This site on acyl carrier protein posed a mixed chemical problem: its helices set exposed nonpolar side chains among charged ones, mostly acidic. A binder had to cover the greasy surface without stripping water from charges it could not pair.

Target sequence: MSTTDTTTTPGTTDTKGSTRMTLDDVKKVLVHAVAAEAGVAPAELATDRPFTDYGLDSMAALSVGMEIEDVCGLADPPVDLLWDHPTVDTLAEALWKLMNAEPVAATAAADGLR

Starting nanobody (VHH): QWQLVESGGGLVQAGGSLRLSCTASGFSVSDFANGWYRQTAGNEREWVALIFRDGDALYADSVKGRFTISRDNAKNTVYLQMNSLKPEDTAVYYCTALRLSGGSFRRYRYWGQGTPVTVSS

Structure prediction before any mutation:
Amino acid sequence: MSTTDTTTTPGTTDTKGSTRMTLDDVKKVLVHAVAAEAGVAPAELATDRPFTDYGLDSMAALSVGMEIEDVCGLADPPVDLLWDHPTVDTLAEALWKLMNAEPVAATAAADGLR
Amino acid sequence: QWQLVESGGGLVQAGGSLRLSCTASGFSVSDFANGWYRQTAGNEREWVALIFRDGDALYADSVKGRFTISRDNAKNTVYLQMNSLKPEDTAVYYCTALRLSGGSFRRYRYWGQGTPVTVSS
């Protein structure tokens, strides 16, 4: 069977426009997700107030986290991020840092764990 | 049963324009955030644009100023107006509907047929 997959060259991790959102993009996504869960308009959500000020509990926070995975392309963000970063501003920065992780090619070497 | 159907792709000269459409059936686009993604052969799908329920929009840097996402709730359709097209915009374009919190659709990562766009120099 012939494989036509090309190896990624060093300059191809950002070959076109970015597949990664900026910090401000992540904040905007979070504002919309949290506002939808809280039942308020996005403009009414303060980015520097705890999620609990809007009546969100741990189950609602998990629901928000699952939606962020879908929109931002993150796989299984650590659940403690939501607890450690309980505002849009702090959570967005934490998620954005995760989104800057290494490309998928690095996962092929991870099976050396024992 | 719910569906998203993309249309409007084709062959166009560099510098030209196309408008892509994404029509929903079985649900209202106004209840969701909607997005456009694109994919070239041998590469991962790349995000292009996102429109939220309130009409606010986000764009990838590579398309800012050239592409516009919009939604017509009466026609249950999301659009991507693509102007000043470049050969590097050549791809298969896919639309999605995304529920940002709660709801009946857990994931809108269904990548149907897509609509191919070819930009020739």

All structures and binding outcomes here were predictions, with no measurements behind them. Numbering ran sequentially along each chain, not by an antibody scheme.

In the starting binder's CDR2, Phe52 lay against target Lys28, Val29 and His32, and Leu58 against target Asp25 and Lys28. Binder Asp54 hydrogen-bonded to target His32, and Asp56 formed a salt bridge with target Lys28. In CDR3, Leu100 met target Ala33, Ser101 hydrogen-bonded to target Glu37, and Arg107 paired with target Asp70, against which binder Arg109 also rested. This was the first working design.

## Round 1: F52D, L100M

Basically, F52D with L100M pushed predicted binding sharply downward. The variant could not be placed reliably on the target. Trading the binder's Phe52 ring for a carboxylate plausibly uncovered target Val29, though Met100 could also have contributed.

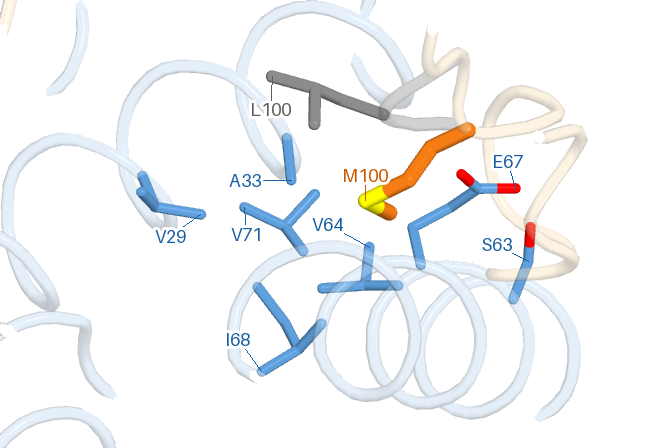
L100M overlaid on the earlier pose near target Ala33, Glu67 and Val71, with the old side chain gray, the new one orange and target residues blue. Dashes in these pictures mark polar contacts in a single prediction; some don't hold up in repeat predictions, and the text doesn't count them.

## Round 2: L58A, S101D

As a result of L58A and S101D, predicted affinity was lost. The short Ala58 gave up target Asp25 and only grazed target Lys28. Asp101 reached target Ala36 but replaced serine's hydrogen bond to target Glu37 with a nearby like charge. Either could have been costly.

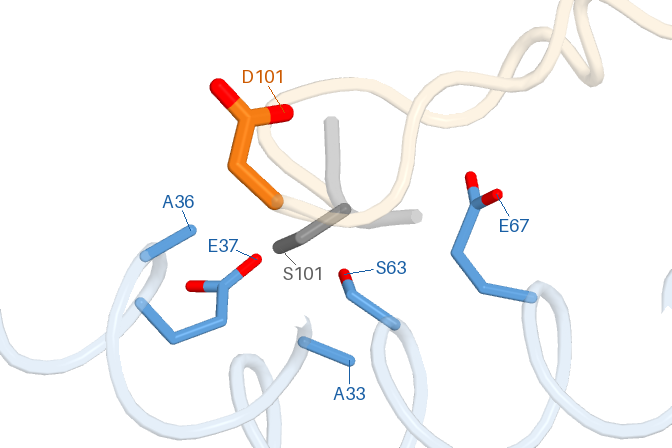
S101D beside target Ala36 and Glu37.

## Round 3: D54G, L98F

For D54G with L98F, the computed call was worse. Gly54 had no side chain to bond with target His32, and binder Phe52 lost target Lys28. Binder Asp56 took over the histidine bond and Phe98 leaned more fully on target Val71, apparently without making up the difference.

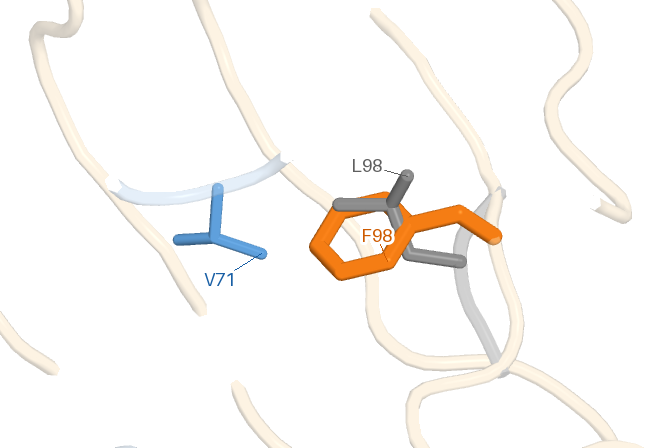
L98F beside target Val71.

## Round 4: S28P, R53K, L100I, S101D

With S28P, R53K, L100I and S101D, the nanobody was predicted to bind much like the working design, which was retained. Ile100 kept target Ala33 and added target Val71, while Asp101 gave up the bond to target Glu37, so gain and loss may have cancelled. Pro28 and Lys53 made no lasting contact.

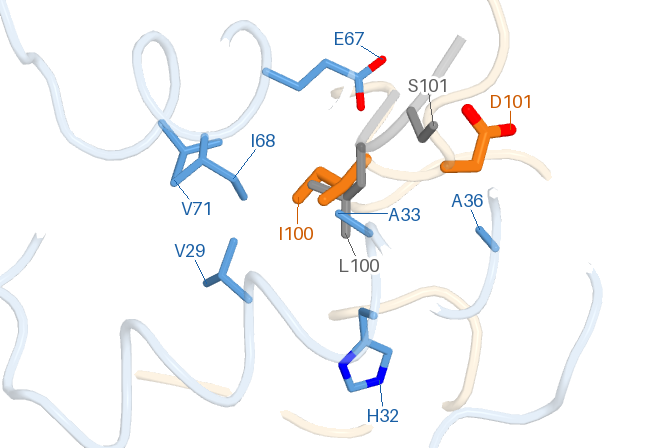
L100I and S101D near target Ala33, Ala36, Glu67 and Val71.

## Round 5: F52T, R99D

F52T with R99D drove modelled binding far downward, leaving no dependable pose. Threonine was probably too small to replace the binder's Phe52 ring, and Asp99 put an acid where arginine had skimmed target Glu67.

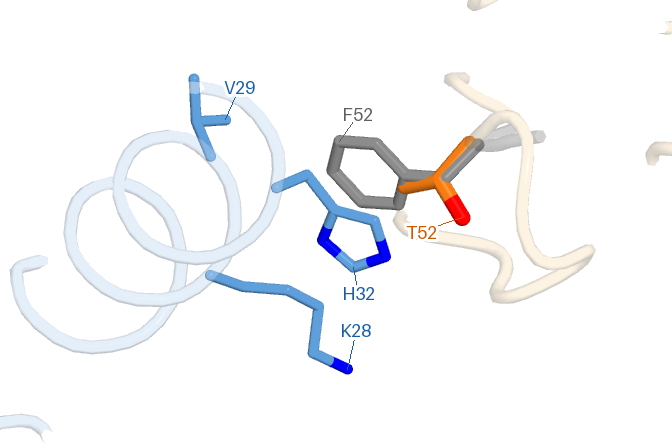
F52T overlaid on the earlier pose, with target Lys28, Val29 and His32.

## Round 6: F52Y, D54N, L58F, L100F

Through F52Y, D54N, L58F and L100F, much predicted affinity was lost. No convincing complex emerged, so contacts could not explain why. Enlarging several interface side chains at once may have crowded the helices.

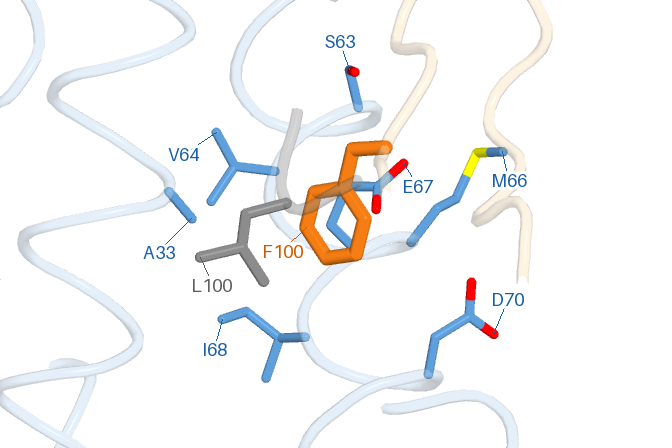
L100F overlaid on the earlier pose near target Ala33, Val64 and Glu67.

## Round 7: L50M, R107N

The predicted call on L50M with R107N was worse. The binder shifted, Met50 settled on target Val71, and Asn107 lay on target Met66 where arginine had paired with target Asp70. New packing, including binder Phe105 on target Leu62, seemingly did not repay the lost salt bridge.

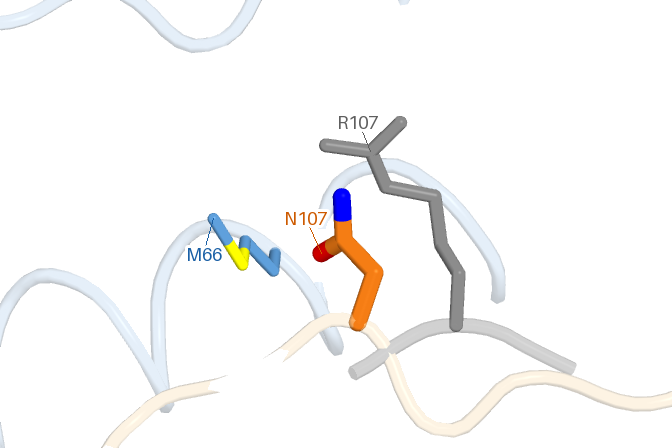
R107N beside target Met66, with the old binder overlaid on the new pose.

## Round 8: S30R, L100I

Carrying S30R and L100I, the binder was expected to hold about as tightly as the working design, and neither mutation was kept. Position 30 stayed off the interface, and Ile100 met target Ala33 as leucine had. Binder Arg109 left target Asp70 at no evident net cost.

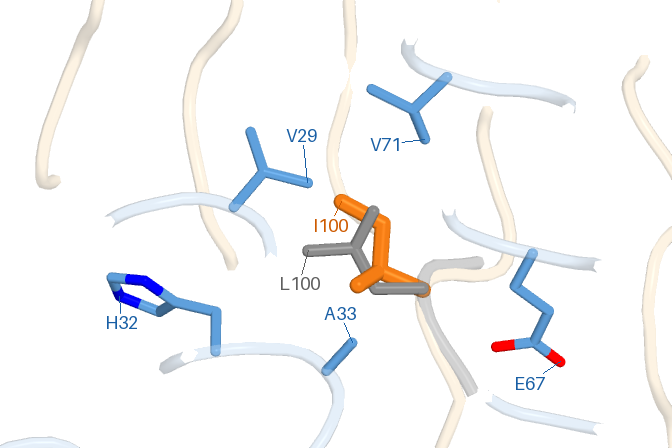
L100I near target His32, Ala33 and Val71.

## Round 9: F52L, L98Y

In short, F52L with L98Y pushed predicted binding downward. In a shifted pose, Leu52 kept target His32 but lost target Lys28 and Val29, while Tyr98 spread onto target Asp70 and Val71. This suggested that position 52 needed a ring's breadth as well as nonpolar character.

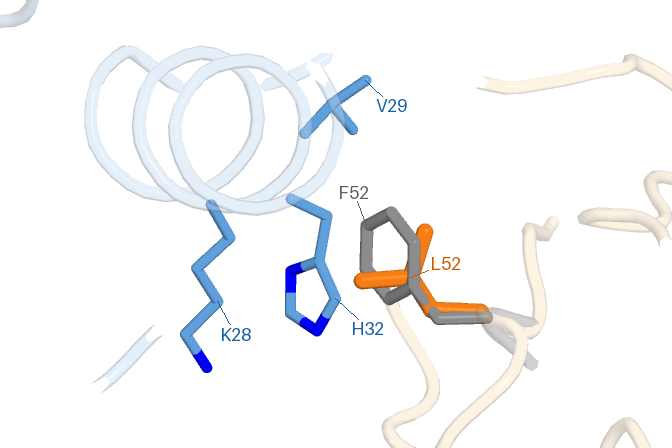
F52L with target Lys28, Val29 and His32, the old binder overlaid on the new pose.

## Round 10: L100I, S101D, G103R, R109Y

As a result of L100I, S101D, G103R and R109Y, predicted affinity was gained, and this became the working design. The pose moved, and Ile100 extended from target Ala33 to His32 and Val71. Asp101 exchanged the bond to target Glu37 for a backbone hydrogen bond with target Glu67, despite their like charges. The newly contacting Arg103 brushed that glutamate, perhaps easing the repulsion, and Tyr109 kept the contact with target Asp70. No mutation could be credited alone.

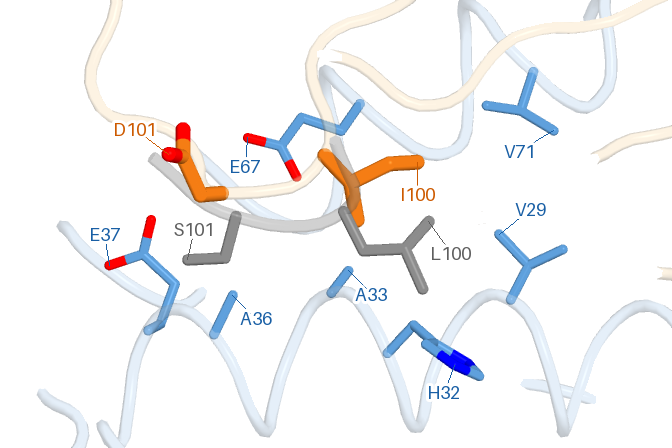
L100I and S101D among target His32, Ala33, Glu37, Glu67 and Val71.

## Round 11: L58F, L98F, I100V, D101L

For L58F, L98F, I100V and D101L, the computed call was far worse, with no trustworthy pose. Rings replaced leucines already fitted against target Asp25 and Lys28 or Asp70 and Val71, while valine shortened the well-packed binder Ile100. A poorer shape match was one possible cause.

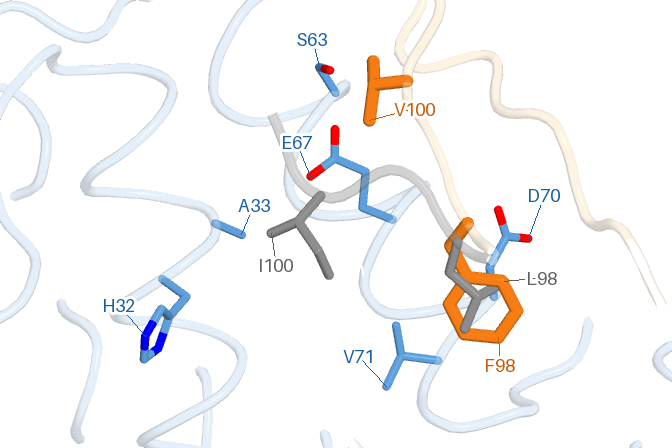
I100V and L98F overlaid on the earlier pose near target His32, Ala33, Asp70 and Val71.

## Round 12: L58F, Y110F

With L58F and Y110F, the nanobody was predicted to bind far more loosely, and its placement became uncertain. Binder Tyr110 had made no regular contact, so suspicion fell on Phe58, perhaps too bulky for leucine's place against target Asp25 and Lys28.

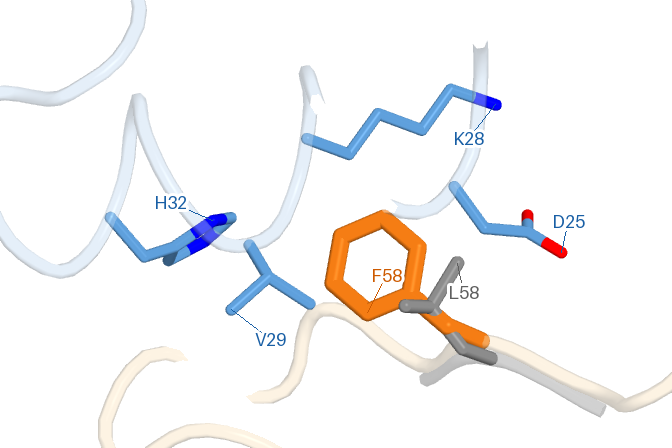
L58F with target Asp25, Lys28, Val29 and His32.

## Round 13: D54Y, G102N, R107M, Y109F

Together, D54Y, G102N, R107M and Y109F sent modelled binding steeply downward. No reliable pose remained. Likely contributors were the removal of Asp54, which had bonded to target His32, and of the charge facing target Asp70. Replacing Gly102 may also have disturbed its backbone bonds to target Ser63 and Glu67.

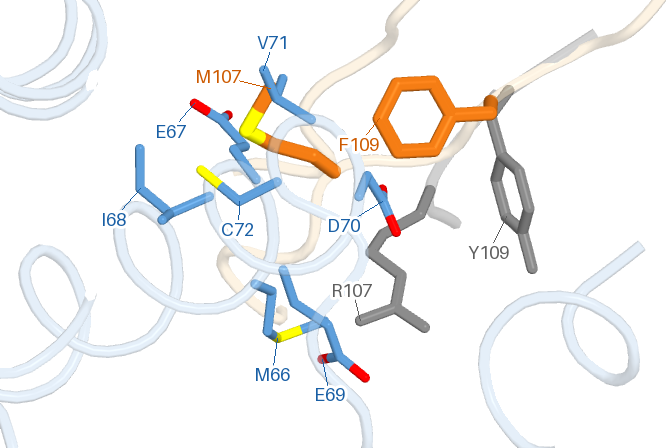
R107M and Y109F overlaid on the earlier pose near target Met66, Asp70 and Val71.

## Round 14: F52D, D54N, R107N, Y110W

F52D, D54N, R107N and Y110W cost a great deal of predicted affinity and left the complex unresolved. Removing both the CDR2 ring and the CDR3 partner of target Asp70 plausibly loosened both loops.

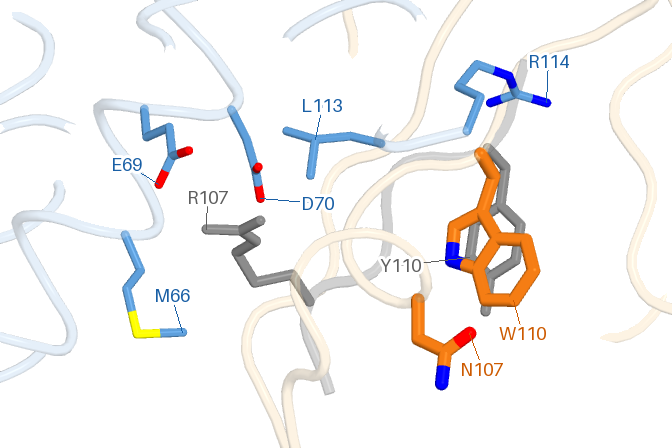
R107N and Y110W overlaid on the earlier pose near target Met66, Glu69 and Asp70.

## Round 15: D56E, L98M, R103H, Y110W

On D56E, L98M, R103H and Y110W, the predicted verdict was worse. In an altered pose, Glu56 kept the salt bridge to target Lys28 but lost aspartate's packing on it and on target His32. Met98 held target Val71 but left target Asp70. His103 made only glancing contacts and Trp110 none that lasted, so thinner packing seemed the likeliest cause.

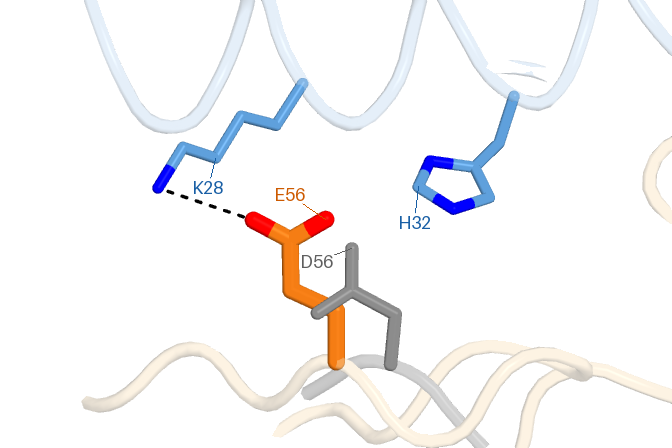
D56E beside target Lys28 and His32.

## Round 16: F52I, Y109V

Bearing F52I and Y109V, the binder was expected to hold far more loosely, and no clear pose was found. Smaller, branched side chains probably could not reproduce the flat contacts that the rings had made around target His32 and Asp70.

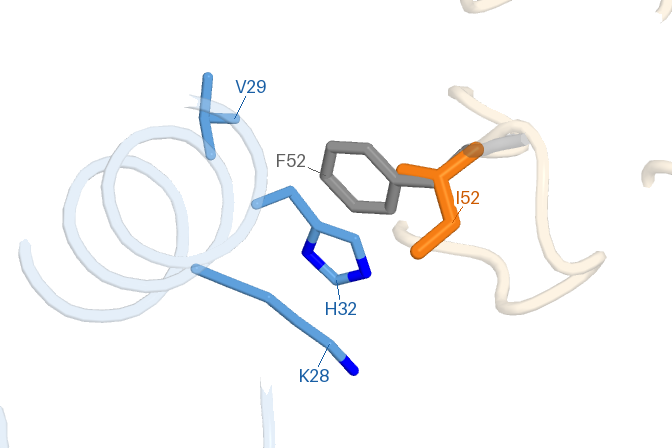
F52I overlaid on the earlier pose, with target Lys28, Val29 and His32.

## Round 17: A33L, F105L

Basically, A33L with F105L pushed predicted binding strongly upward, and both entered the working design. Neither position had steadily touched the target before. As the binder repositioned, Leu105 settled against target Met59, Leu62, Ser63 and Met66, a largely nonpolar helix face suited to leucine. Leu33 in CDR1 and Leu98 in CDR3 both reached target Glu67, and binder Ala57 gained a backbone hydrogen bond to target Lys28. Covering the greasy patch was a plausible driver, though the mutations were not tested separately.

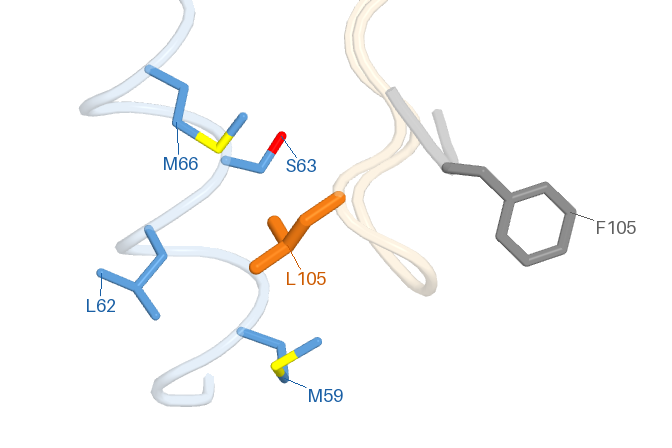
F105L with target Met59, Leu62, Ser63 and Met66, the old binder overlaid on the new pose.

## Round 18: A57F, L58P, Y59F, G102N

Following A57F, L58P, Y59F and G102N, predicted affinity fell. The pose changed, Pro58 moved from target Asp25 to Lys28 and His32, and the backbone bond to that lysine passed from binder position 57 to 59. Asn102 gained a hydrogen bond to target Glu37. However, target Lys28 lost both binder Phe52 and its salt bridge with binder Asp56, which probably outweighed the gains.

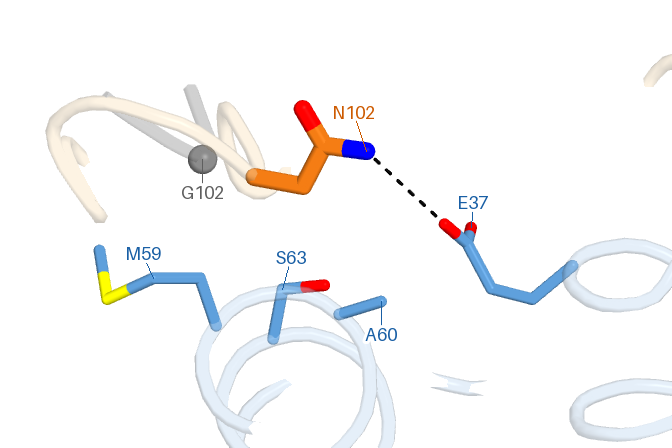
G102N near target Glu37 and Ser63, with the old binder overlaid on the new pose.

## Round 19: D101L, R107T

For D101L with R107T, the computed call was far worse. Thr107 lost the salt bridge to target Asp70 and scarcely reached target Met66, and the binder shifted, drawing Leu33 and Leu98 off target Glu67. Position 101 only grazed target Ser63 either way, making R107T the likelier cause.

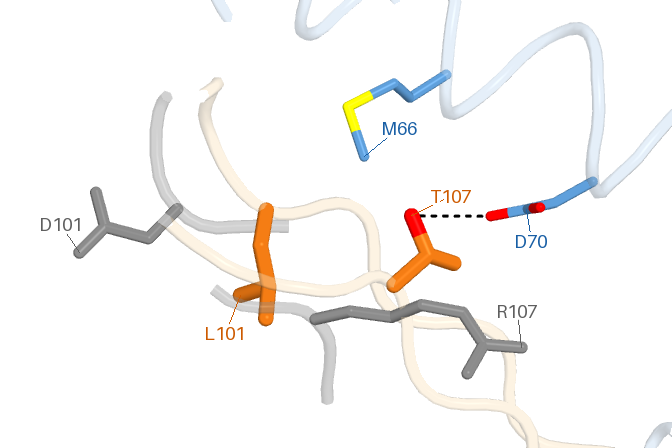
R107T and D101L with target Met66 and Asp70.

## What the predictions favored

The best design came from round 17. It carried A33L, L100I, S101D, G103R, F105L and R109Y and was predicted to bind far better than the start.

Final sequence: QWQLVESGGGLVQAGGSLRLSCTASGFSVSDFLNGWYRQTAGNEREWVALIFRDGDALYADSVKGRFTISRDNAKNTVYLQMNSLKPEDTAVYYCTALRIDGRSLRRYYYWGQGTPVTVSS

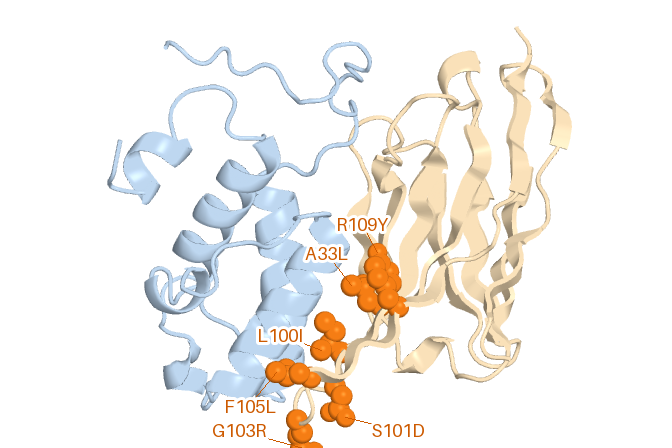
The final complex, with the target pale blue, the binder pale orange and side chains changed from the start as orange spheres.

In the binder's CDR2, the predictions favored Phe52 across target Lys28, Val29 and His32, a short acid at 56 paired with that lysine, and leucine at 58 beside target Asp25. In CDR3, they favored positively charged Arg107 opposite target Asp70, with binder Tyr109 alongside. Aliphatic side chains covered the neighboring surface: Leu105 on the patch from target Met59 to Met66, Ile100 now on target Ser63, Met66 and Glu67, and Leu33 and Leu98 against target Glu67.

The changes to avoid were replacements of binder Phe52, Asp54, Leu58, Leu98 or Arg107. Every variant containing one fared worse, although always alongside other mutations. Added packing was favored when the existing ring contact and salt bridges survived.